# Fitting an antibody to a Ferrimonas polyhydroxyalkanoic acid system protein

Arginine and lysine make awkward binding partners. Their charged tips attract carboxylates, but their long, flexible stems offer hydrocarbon to cover, and pairing the charges means displacing water. Our target, a polyhydroxyalkanoic acid system protein from Ferrimonas, presents these residues on strands next to loops of small and hydrophobic ones. The binder, an antibody Fv, faces both kinds of surface.

All structures and binding outcomes here are computed, not measured.

Target sequence: MTSIHIQRNHQMGHQGIRDLSERVASELAHRYQIRWRWQGNELRFKRAGASGLLLPETELITVQMKLGLVLMPMAKVIEIEIESQLDALLARQQV

Starting Fv: VH: QVQLVQSGAEVKKPGASVKVSCKASGYDFDLDPLHWVRQAPGQRLEWMGWIIAYDGETRYSQKFQDRVTITRDTSTTTAYMELSSLRSEDTAVYYCALWEDDDDIEGPAIWGQGTMVTVSS VL: DIVMTQSPDSLAVSLGERATINCKSSQSLLLEPSGLNALAWYQQKPGQPPNLLIYWASIRLSGVPDRFSGSGSGTDFTLTISSLQAEDVAVYYCHQYNKEPYTFGGGTKVEIK

Structure prediction before any mutation:
């Protein structure tokens, strides 16, 4: 129903951004009851009312989400939270 | 196309255990709950619990939590429900049921064919 | 536990006539802030698993005929079959997924008069 799309540049290389993707997913899983798994190069995640993926690429990371009817009213709050987590982890990896 | 195929009917004596299998085909185990629900003859459906087959996390109805164990085998895409200390009241059809992926449905939409378990002396 | 009470227990309706099935929950099924009610309707025929018809109280599952409609909010819900067909002979159950343990109504048997 409602879609969230977030992209960020990075210089961590492919393995580095895959590792960061797992850290993002783990933080969200711990806080928000999100489950996740790799499917090829996509980190898929899901919880009640939401699903999506993290796509790590050599210089880019993309987050895409679909929100179901329960979570649609919270779309902006959810987007801001994901951006905050991603930006924080990206900042910690840059030297 | 997702299908849930369950093991065949079983006849058990009181005090025994039964283990019903539910194999998912056309669908790898994922992050959605797989539910177990039973229905005694002529009675309402009764939710027993769920498993997240990918990581093995379970939730049980309080009514069954001391007698039910839900497990899975990811290599065969099969879930199992074991009910112990069987009584005649446990005679029922046992179903596994899965939320349909990507349809924004918050409850079971895909059901196995059911497994009749009869508990008699 | 949330108790689900259906009425009537059985219902005989002539072909082409309207069938109305009621379901009451012992607690509100409304979820805030979404405004959605965590209620589904299932159809079950002898020897078959339940088939989902309606979820979120009023949303028809894809492929379900438009003669089936759901309505209601809070604790009072209704399934309506606007023009009963022969293939609609079944037992109908309401089901709440607001709070564990998830619970079902006692069923309403719909028959041709």
């Amino acid at each position: 129903m409602t879609s969230i799309h977030i992209q960020r540049n990075h210089q961590m290389g492919h393995q580095g951004i895959r590792d960061l993707s797992e850290r993002v997913a783990s933080e969200l899983a711990h806080r928000y009851q999100i489950r996740w798994r790799w499917q090829g190069n996509e980190l898929r995640f899901k919880r009640a009312g939401a699903s999506g993926l993290l796509l790590p690429e050599t210089e880019l990371i993309t987050v895409q989400m679909k929100l179901g009817l329960v979570l649609m009213p919270m779309a902006k709050v959810i987007e801001i939270e994901i951006e905050s987590q991603l930006d924080a982890l990206l900042a910690r990896q840059q030297v | 196309q997702v299908q849930l195929v369950q093991s065949g009917a079983e006849v058990k004596k009181p005090g025994a255990s039964v283990k019903v299998s539910c194999k998912a085909s056309g669908y790898d185990f994922d992050l959605d709950p797989l539910h177990w629900v039973r229905q005694a003859p002529g009675q309402r459906l009764e939710w027993m619990g769920w498993i997240i087959a990918y990581d093995g996390e379970t939730r049980y109805s309080q009514k069954f939590q001391d007698r039910v164990t839900i497990t899975r085998d990811t290599s065969t895409t099969t879930a199992y429900m074991e009910l112990s200390s069987l009584r005649s009241e446990d005679t029922a059809v046992y179903y596994c049921a899965l939320w349909e992926d990507d349809d924004d449905i918050e409850g079971p939409a895909i059901w196995g064919q059911g497994t009749m378990v009869t508990v008699s002396s | 536990d949330i108790v689900m009470t259906q009425s009537p227990d059985s219902l005989a309706v002539s072909l082409g006539e309207r069938a109305t099935i009621n379901c009451k929950s012992s607690q509100s099924l409304l979820l805030e802030p979404s405004g959605l009610n965590a209620l589904a309707w299932y159809q079950q025929k002898p020897g078959q698993p339940p088939n989902l018809l309606i979820y979120w109280a009023s949303i028809r599952l894809s492929g379900v005929p438009d003669r089936f409609s759901g309505s209601g909010s809070g604790t009072d819900f209704t399934l309506t079959i606007s023009s009963l067909q022969a293939e609609d002979v079944a037992v109908y159950y309401c089901h709440q997924y607001n709070k564990e343990p998830y619970t079902f109504g006692g069923g309403t048997k719909v028959e041709i008069k």

Numbering is sequential along each chain, and binder residues are labelled VH or VL.

At the start, VH D55 and E57 form salt bridges with target R35, VH D30 with target R37, and VH D32 and D101 with target K46. VL S34, L36 and W56 gather around target V70. Each variant is built on, and compared with, the best design so far.

## The heavy-chain loops

Per the model, VH G107T probably boosts affinity for the target. Neither residue at this CDR-H3 position makes a lasting target contact, but the neighbors shift: VH W99 now meets target A48, and VH D103 meets G49 and A50, while VH D104 leaves G68. Threonine restricts the backbone more than glycine does, so it may settle the loop against these small target residues. The mutation is carried forward.

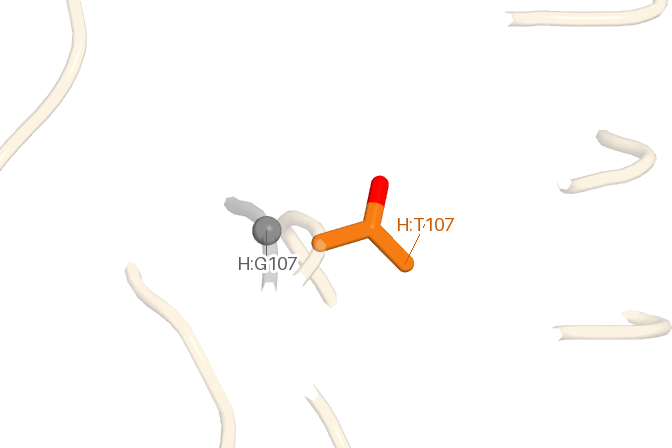
VH G107T, with the old side chain gray and the new one orange; target residues, blue in these close-ups, are too distant to appear. Only one of the repeated predictions is pictured each time, with dashes for its possible hydrogen bonds; the text counts only contacts that most of the models share.

When VH D103S is introduced, the predicted complex is about as tight as before. The aspartate lies against target G49 and A50 and hydrogen-bonds to S51. The shorter serine loses that bond and only grazes G49, A50, K66 and G68. These contacts seem dispensable, perhaps because water can replace the bond. D103 stays.

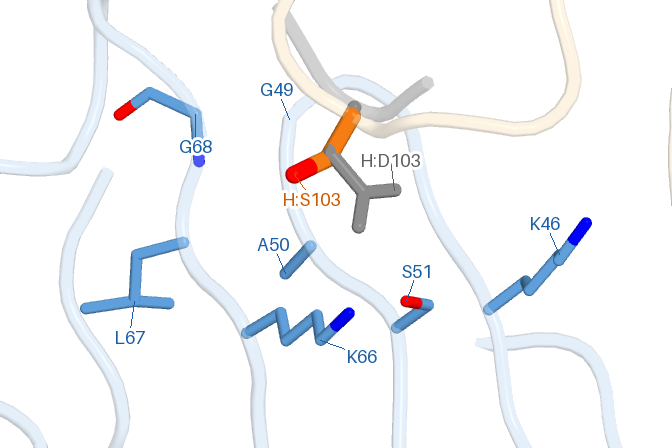
VH D103S beside target G49, A50, S51, K66 and G68.

Next comes VH I52F, which leaves computed binding essentially unaffected. Both side chains rest against target R35 from CDR-H2. The ring apparently fits but offers the arginine nothing beyond what isoleucine provides, so I52 remains.

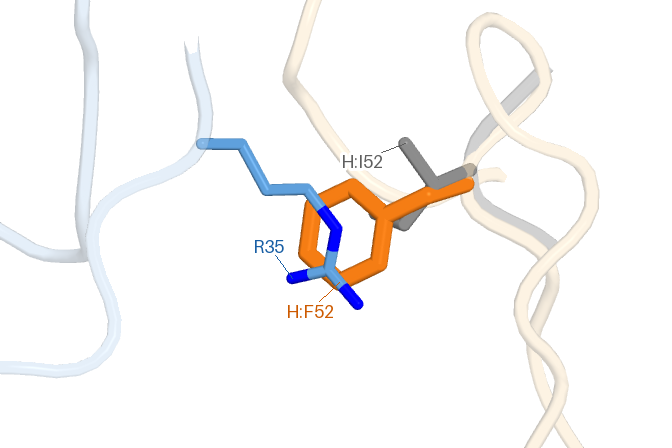
VH I52F beside target R35.

## CDR-H3 and the light chain

If VH E106S + VL I59F is engineered into this binder, the target is expected to find it a looser partner. The glutamate in CDR-H3 lies against target A48 and hydrogen-bonds to the backbone of G49. Serine keeps neither contact, and VH D103 also slips off G49. In CDR-L2, phenylalanine makes fuller contact with target L69, which isoleucine only brushes. The lost hold on the target's A48–G49 loop is a plausible cause, though the two mutations cannot be separated. Both are dropped.

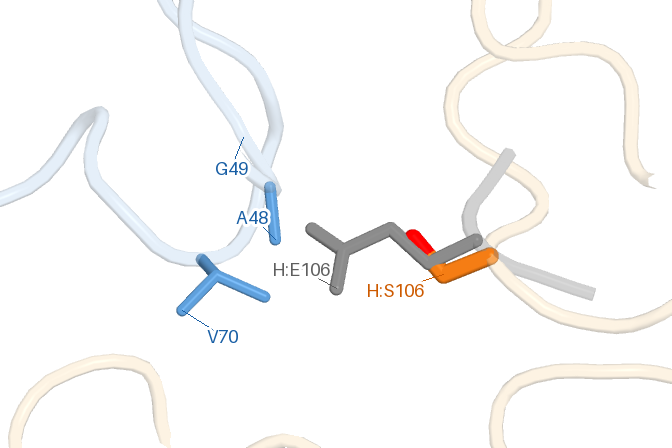
VH E106S with target A48, G49 and V70.

Against the target, the VL E100D variant is predicted to perform on par with the best design so far. This CDR-L3 position has no consistent target contact with either acid, and shortening it preserves the charge. E100 is retained.

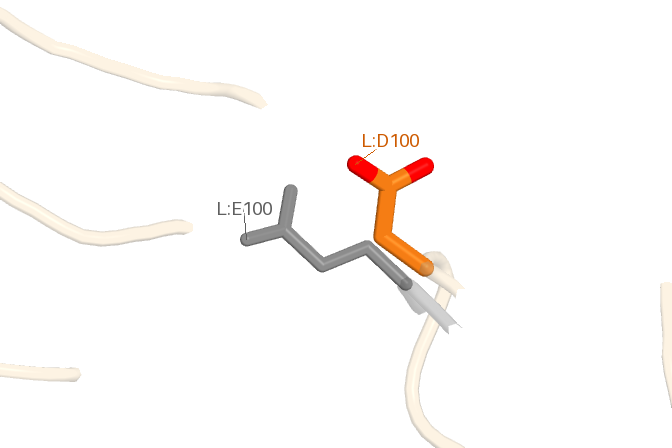
VL E100D, with no target residue near enough to draw.

## Around the arginine strand

The complex with the binder bearing VH Y54V is likely tighter, according to the model. Tyrosine in CDR-H2 leans on target R37, whereas valine sits against R35. Meanwhile, VH D28 gains a salt bridge to R37, and VH L31 extends its contacts to target W36 and R44. Removing the bulky ring may let CDR-H1 settle more closely onto the strands. This becomes the best design so far.

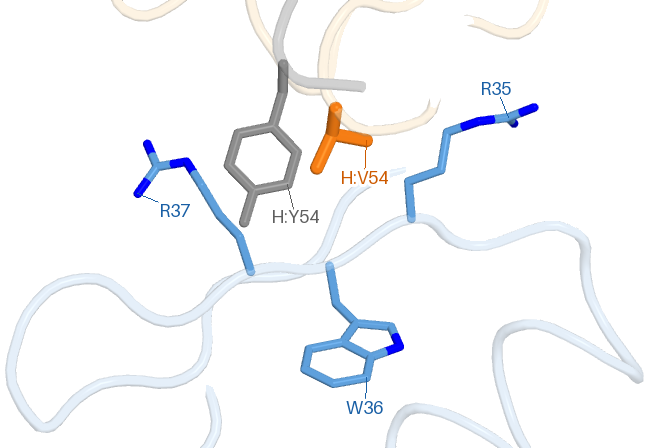
VH Y54V beside target R35, W36 and R37.

The model suggests that VH V54Y + VH D103E probably does not alter affinity. The restored tyrosine returns to target R37, VH L31 loses W36 and R44, and VH D55 loses its close contact with R35. Glutamate at VH 103 keeps the aspartate's contacts, including the hydrogen bond to target S51, and also reaches K66. That extra reach toward a lysine might offset the return of tyrosine, but D103E is never tested alone. V54 and D103 stay.

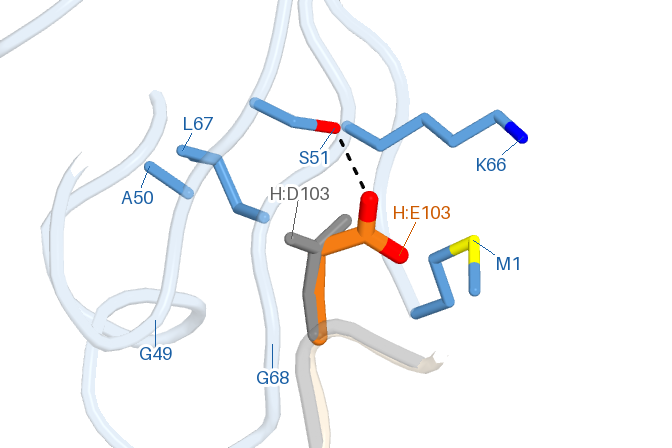
VH D103E with target G49, A50, S51 and K66.

## CDR-L1 and CDR-H1

With VL S34L introduced, the modelled complex is much weaker. Serine in CDR-L1 sits against target V70, and with leucine the model cannot place the binder reliably. A greasy side chain might seem a natural partner for valine, but this spot may lack the room, or the loop may depend on serine for its shape. Without a trustworthy structure, both explanations are guesses. S34 is kept.

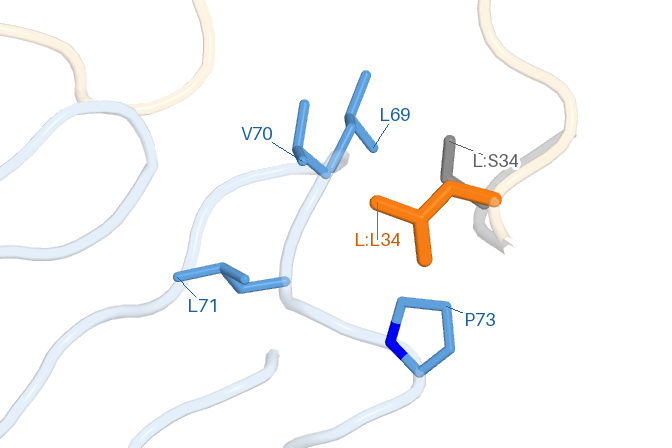
VL S34L near target L69, V70, L71 and P73.

Here VH L31F is examined, and predicted binding is about the same. Leucine in CDR-H1 spans target R35, W36, R37, R44, F45 and K46. Phenylalanine gives up R44 and F45 but holds the rest, so an aromatic ring appears to be an adequate cover for this patch. L31 remains.

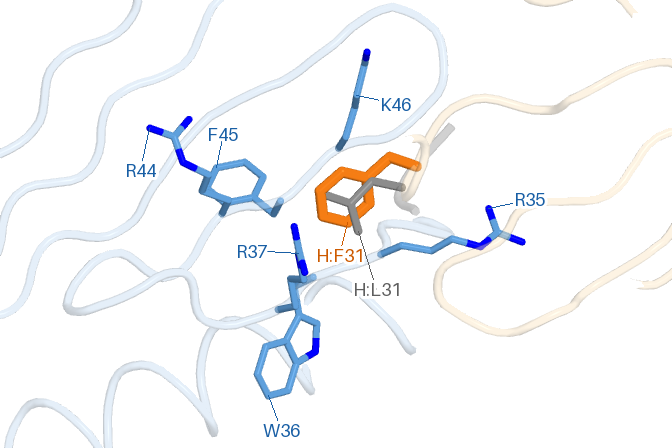
VH L31F against target R35, W36, R37, R44, F45 and K46.

## The CDR3 loops and their neighbors

Engineering in VH W99K + VL Y102R should, by the model's estimate, give the target a tighter partner. Tryptophan at the base of CDR-H3 touches target A48, while the lysine replacing it sits near target K46, normally an unfavorable pairing. VL 102 in CDR-L3 makes no persistent target contact as tyrosine or arginine. Elsewhere, VL P33 gains a contact with target M74.

These contacts do not readily explain the gain. The added positive charges might stabilize the very acidic CDR-H3, but neither mutation can take the credit alone. Both are carried forward.

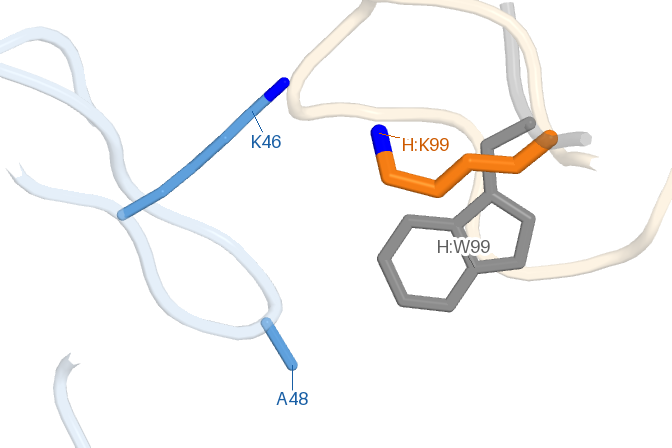
VH W99K near target K46 and A48.

The VH I52V variant is computed to perform about as well as the best design so far. Valine still contacts target R35 despite being one carbon smaller. Together with the phenylalanine result, this suggests that the position accepts hydrophobic side chains of quite different sizes. I52 stays.

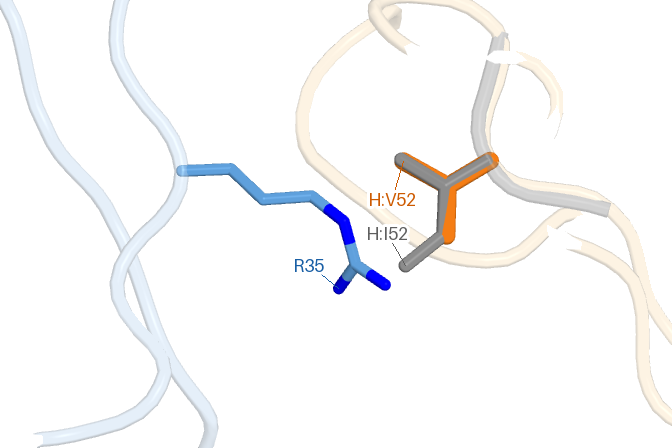
VH I52V beside target R35.

The predicted complex with VH E106K + VL W56P is likely far looser. The mutations remove the glutamate that hydrogen-bonds to the target's G49 backbone and the CDR-L2 tryptophan that covers target V70. No dependable binding arrangement emerges, so the new contacts are unknown. Lysine cannot accept a hydrogen bond as glutamate does, and proline loses the broad ring while constraining the backbone. Either or both could be responsible, and neither is kept.

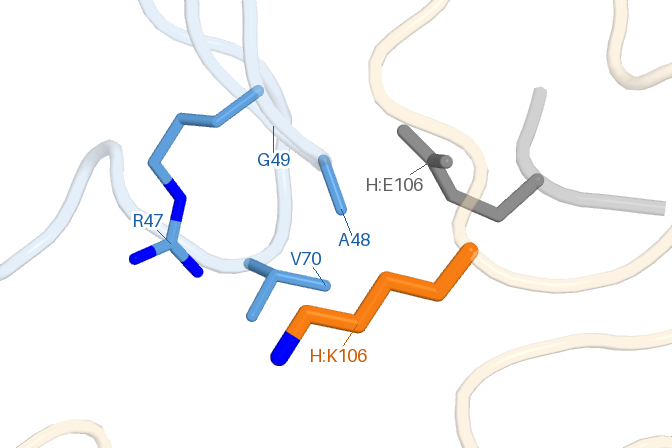
VH E106K near target R47, A48, G49 and V70.

Per the model, VL P101Q probably leaves affinity unchanged. Neither residue engages the target consistently, and CDR-L3 seems to tolerate losing the proline's rigidity. P101 is retained.

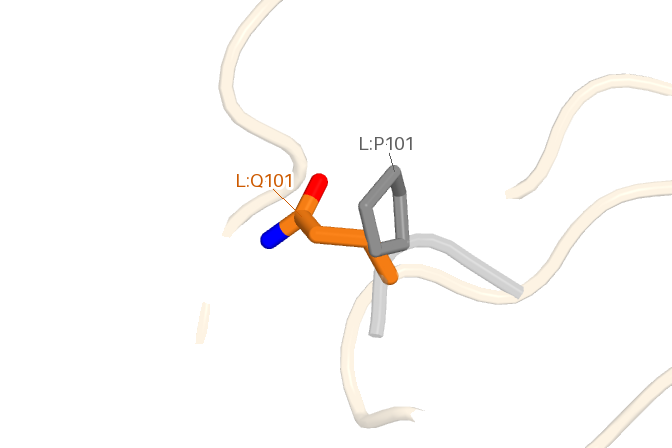
VL P101Q, with no target residue within drawing range.

## CDR-H1 across the strands

When VH L31E is introduced, the computed complex is far weaker. Leucine in this design contacts target R35, W36, F45 and K46. Glutamate keeps R35 and K46 and forms a salt bridge with R37, but loses W36 and F45. VH D28 and D30 both lose their bridges to R37, with D30 turning to K46. The new acid appears to displace existing charge pairs while giving up hydrophobic contact, and it is dropped.

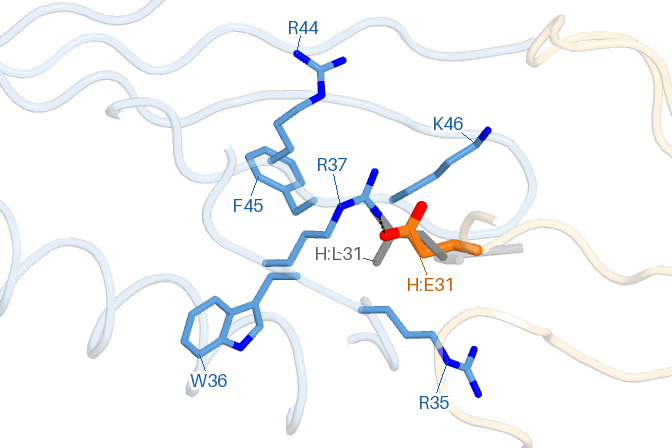
VH L31E facing target R35, W36, R37, F45 and K46.

With VH L31I, predicted binding is greatly diminished. Isoleucine touches target R35 and K46 but misses W36 and F45, and VH D30 no longer rests against R37. Hydrophobicity alone therefore seems insufficient. Leucine and phenylalanine both branch farther from the backbone than isoleucine, which may help them spread across the strands. L31 stays.

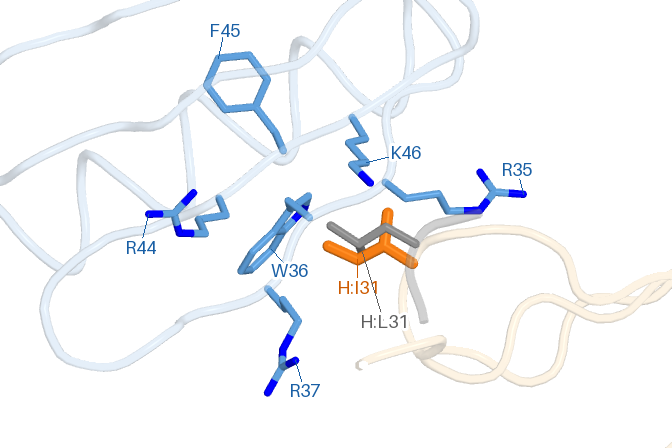
VH L31I facing target R35, W36, R37, F45 and K46.

## What the target wants

The best design overall carries VH Y54V + VH W99K + VH G107T + VL Y102R. It is predicted to bind far better than the starting Fv, with a confidently modelled interface.

Final Fv: VH: QVQLVQSGAEVKKPGASVKVSCKASGYDFDLDPLHWVRQAPGQRLEWMGWIIAVDGETRYSQKFQDRVTITRDTSTTTAYMELSSLRSEDTAVYYCALKEDDDDIETPAIWGQGTMVTVSS VL: DIVMTQSPDSLAVSLGERATINCKSSQSLLLEPSGLNALAWYQQKPGQPPNLLIYWASIRLSGVPDRFSGSGSGTDFTLTISSLQAEDVAVYYCHQYNKEPRTFGGGTKVEIK

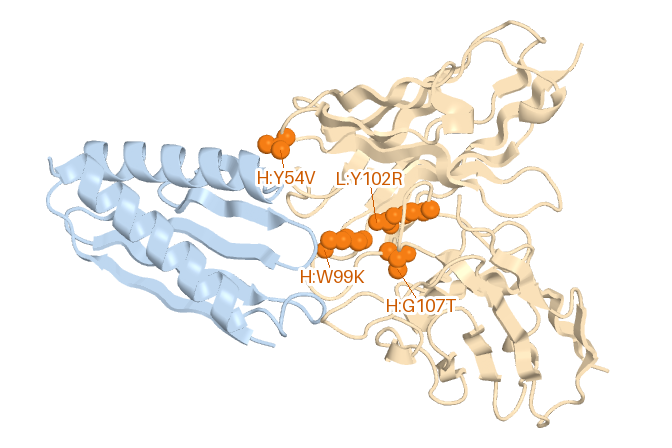
The final complex, with the target pale blue, the binder pale orange and side chains that differ from the start shown as orange spheres.

On the strands, the predictions favor acids around a well-shaped hydrophobic center. VH D28 and D30 pair with target R37, VH D55 and E57 with R35, and VH D32 and D101 with K46. In their midst, VH 31 does best with leucine or phenylalanine, and poorly with glutamate or isoleucine. VH 52 accepts several hydrophobic sizes, while VH 54 prefers valine to tyrosine when changed alone.

Along the target's loops, the predictions favor a small serine at VL 34 beside V70, where leucine should be avoided. They also support keeping VH E106 at the G49 backbone and VL W56 over V70, although those two were changed only in pairs. VH 103 is more forgiving.

Behind the contacts, the model favors threonine over glycine at VH 107, and VH K99 together with VL R102, while the changes tried at VL 100 and 101 make little difference.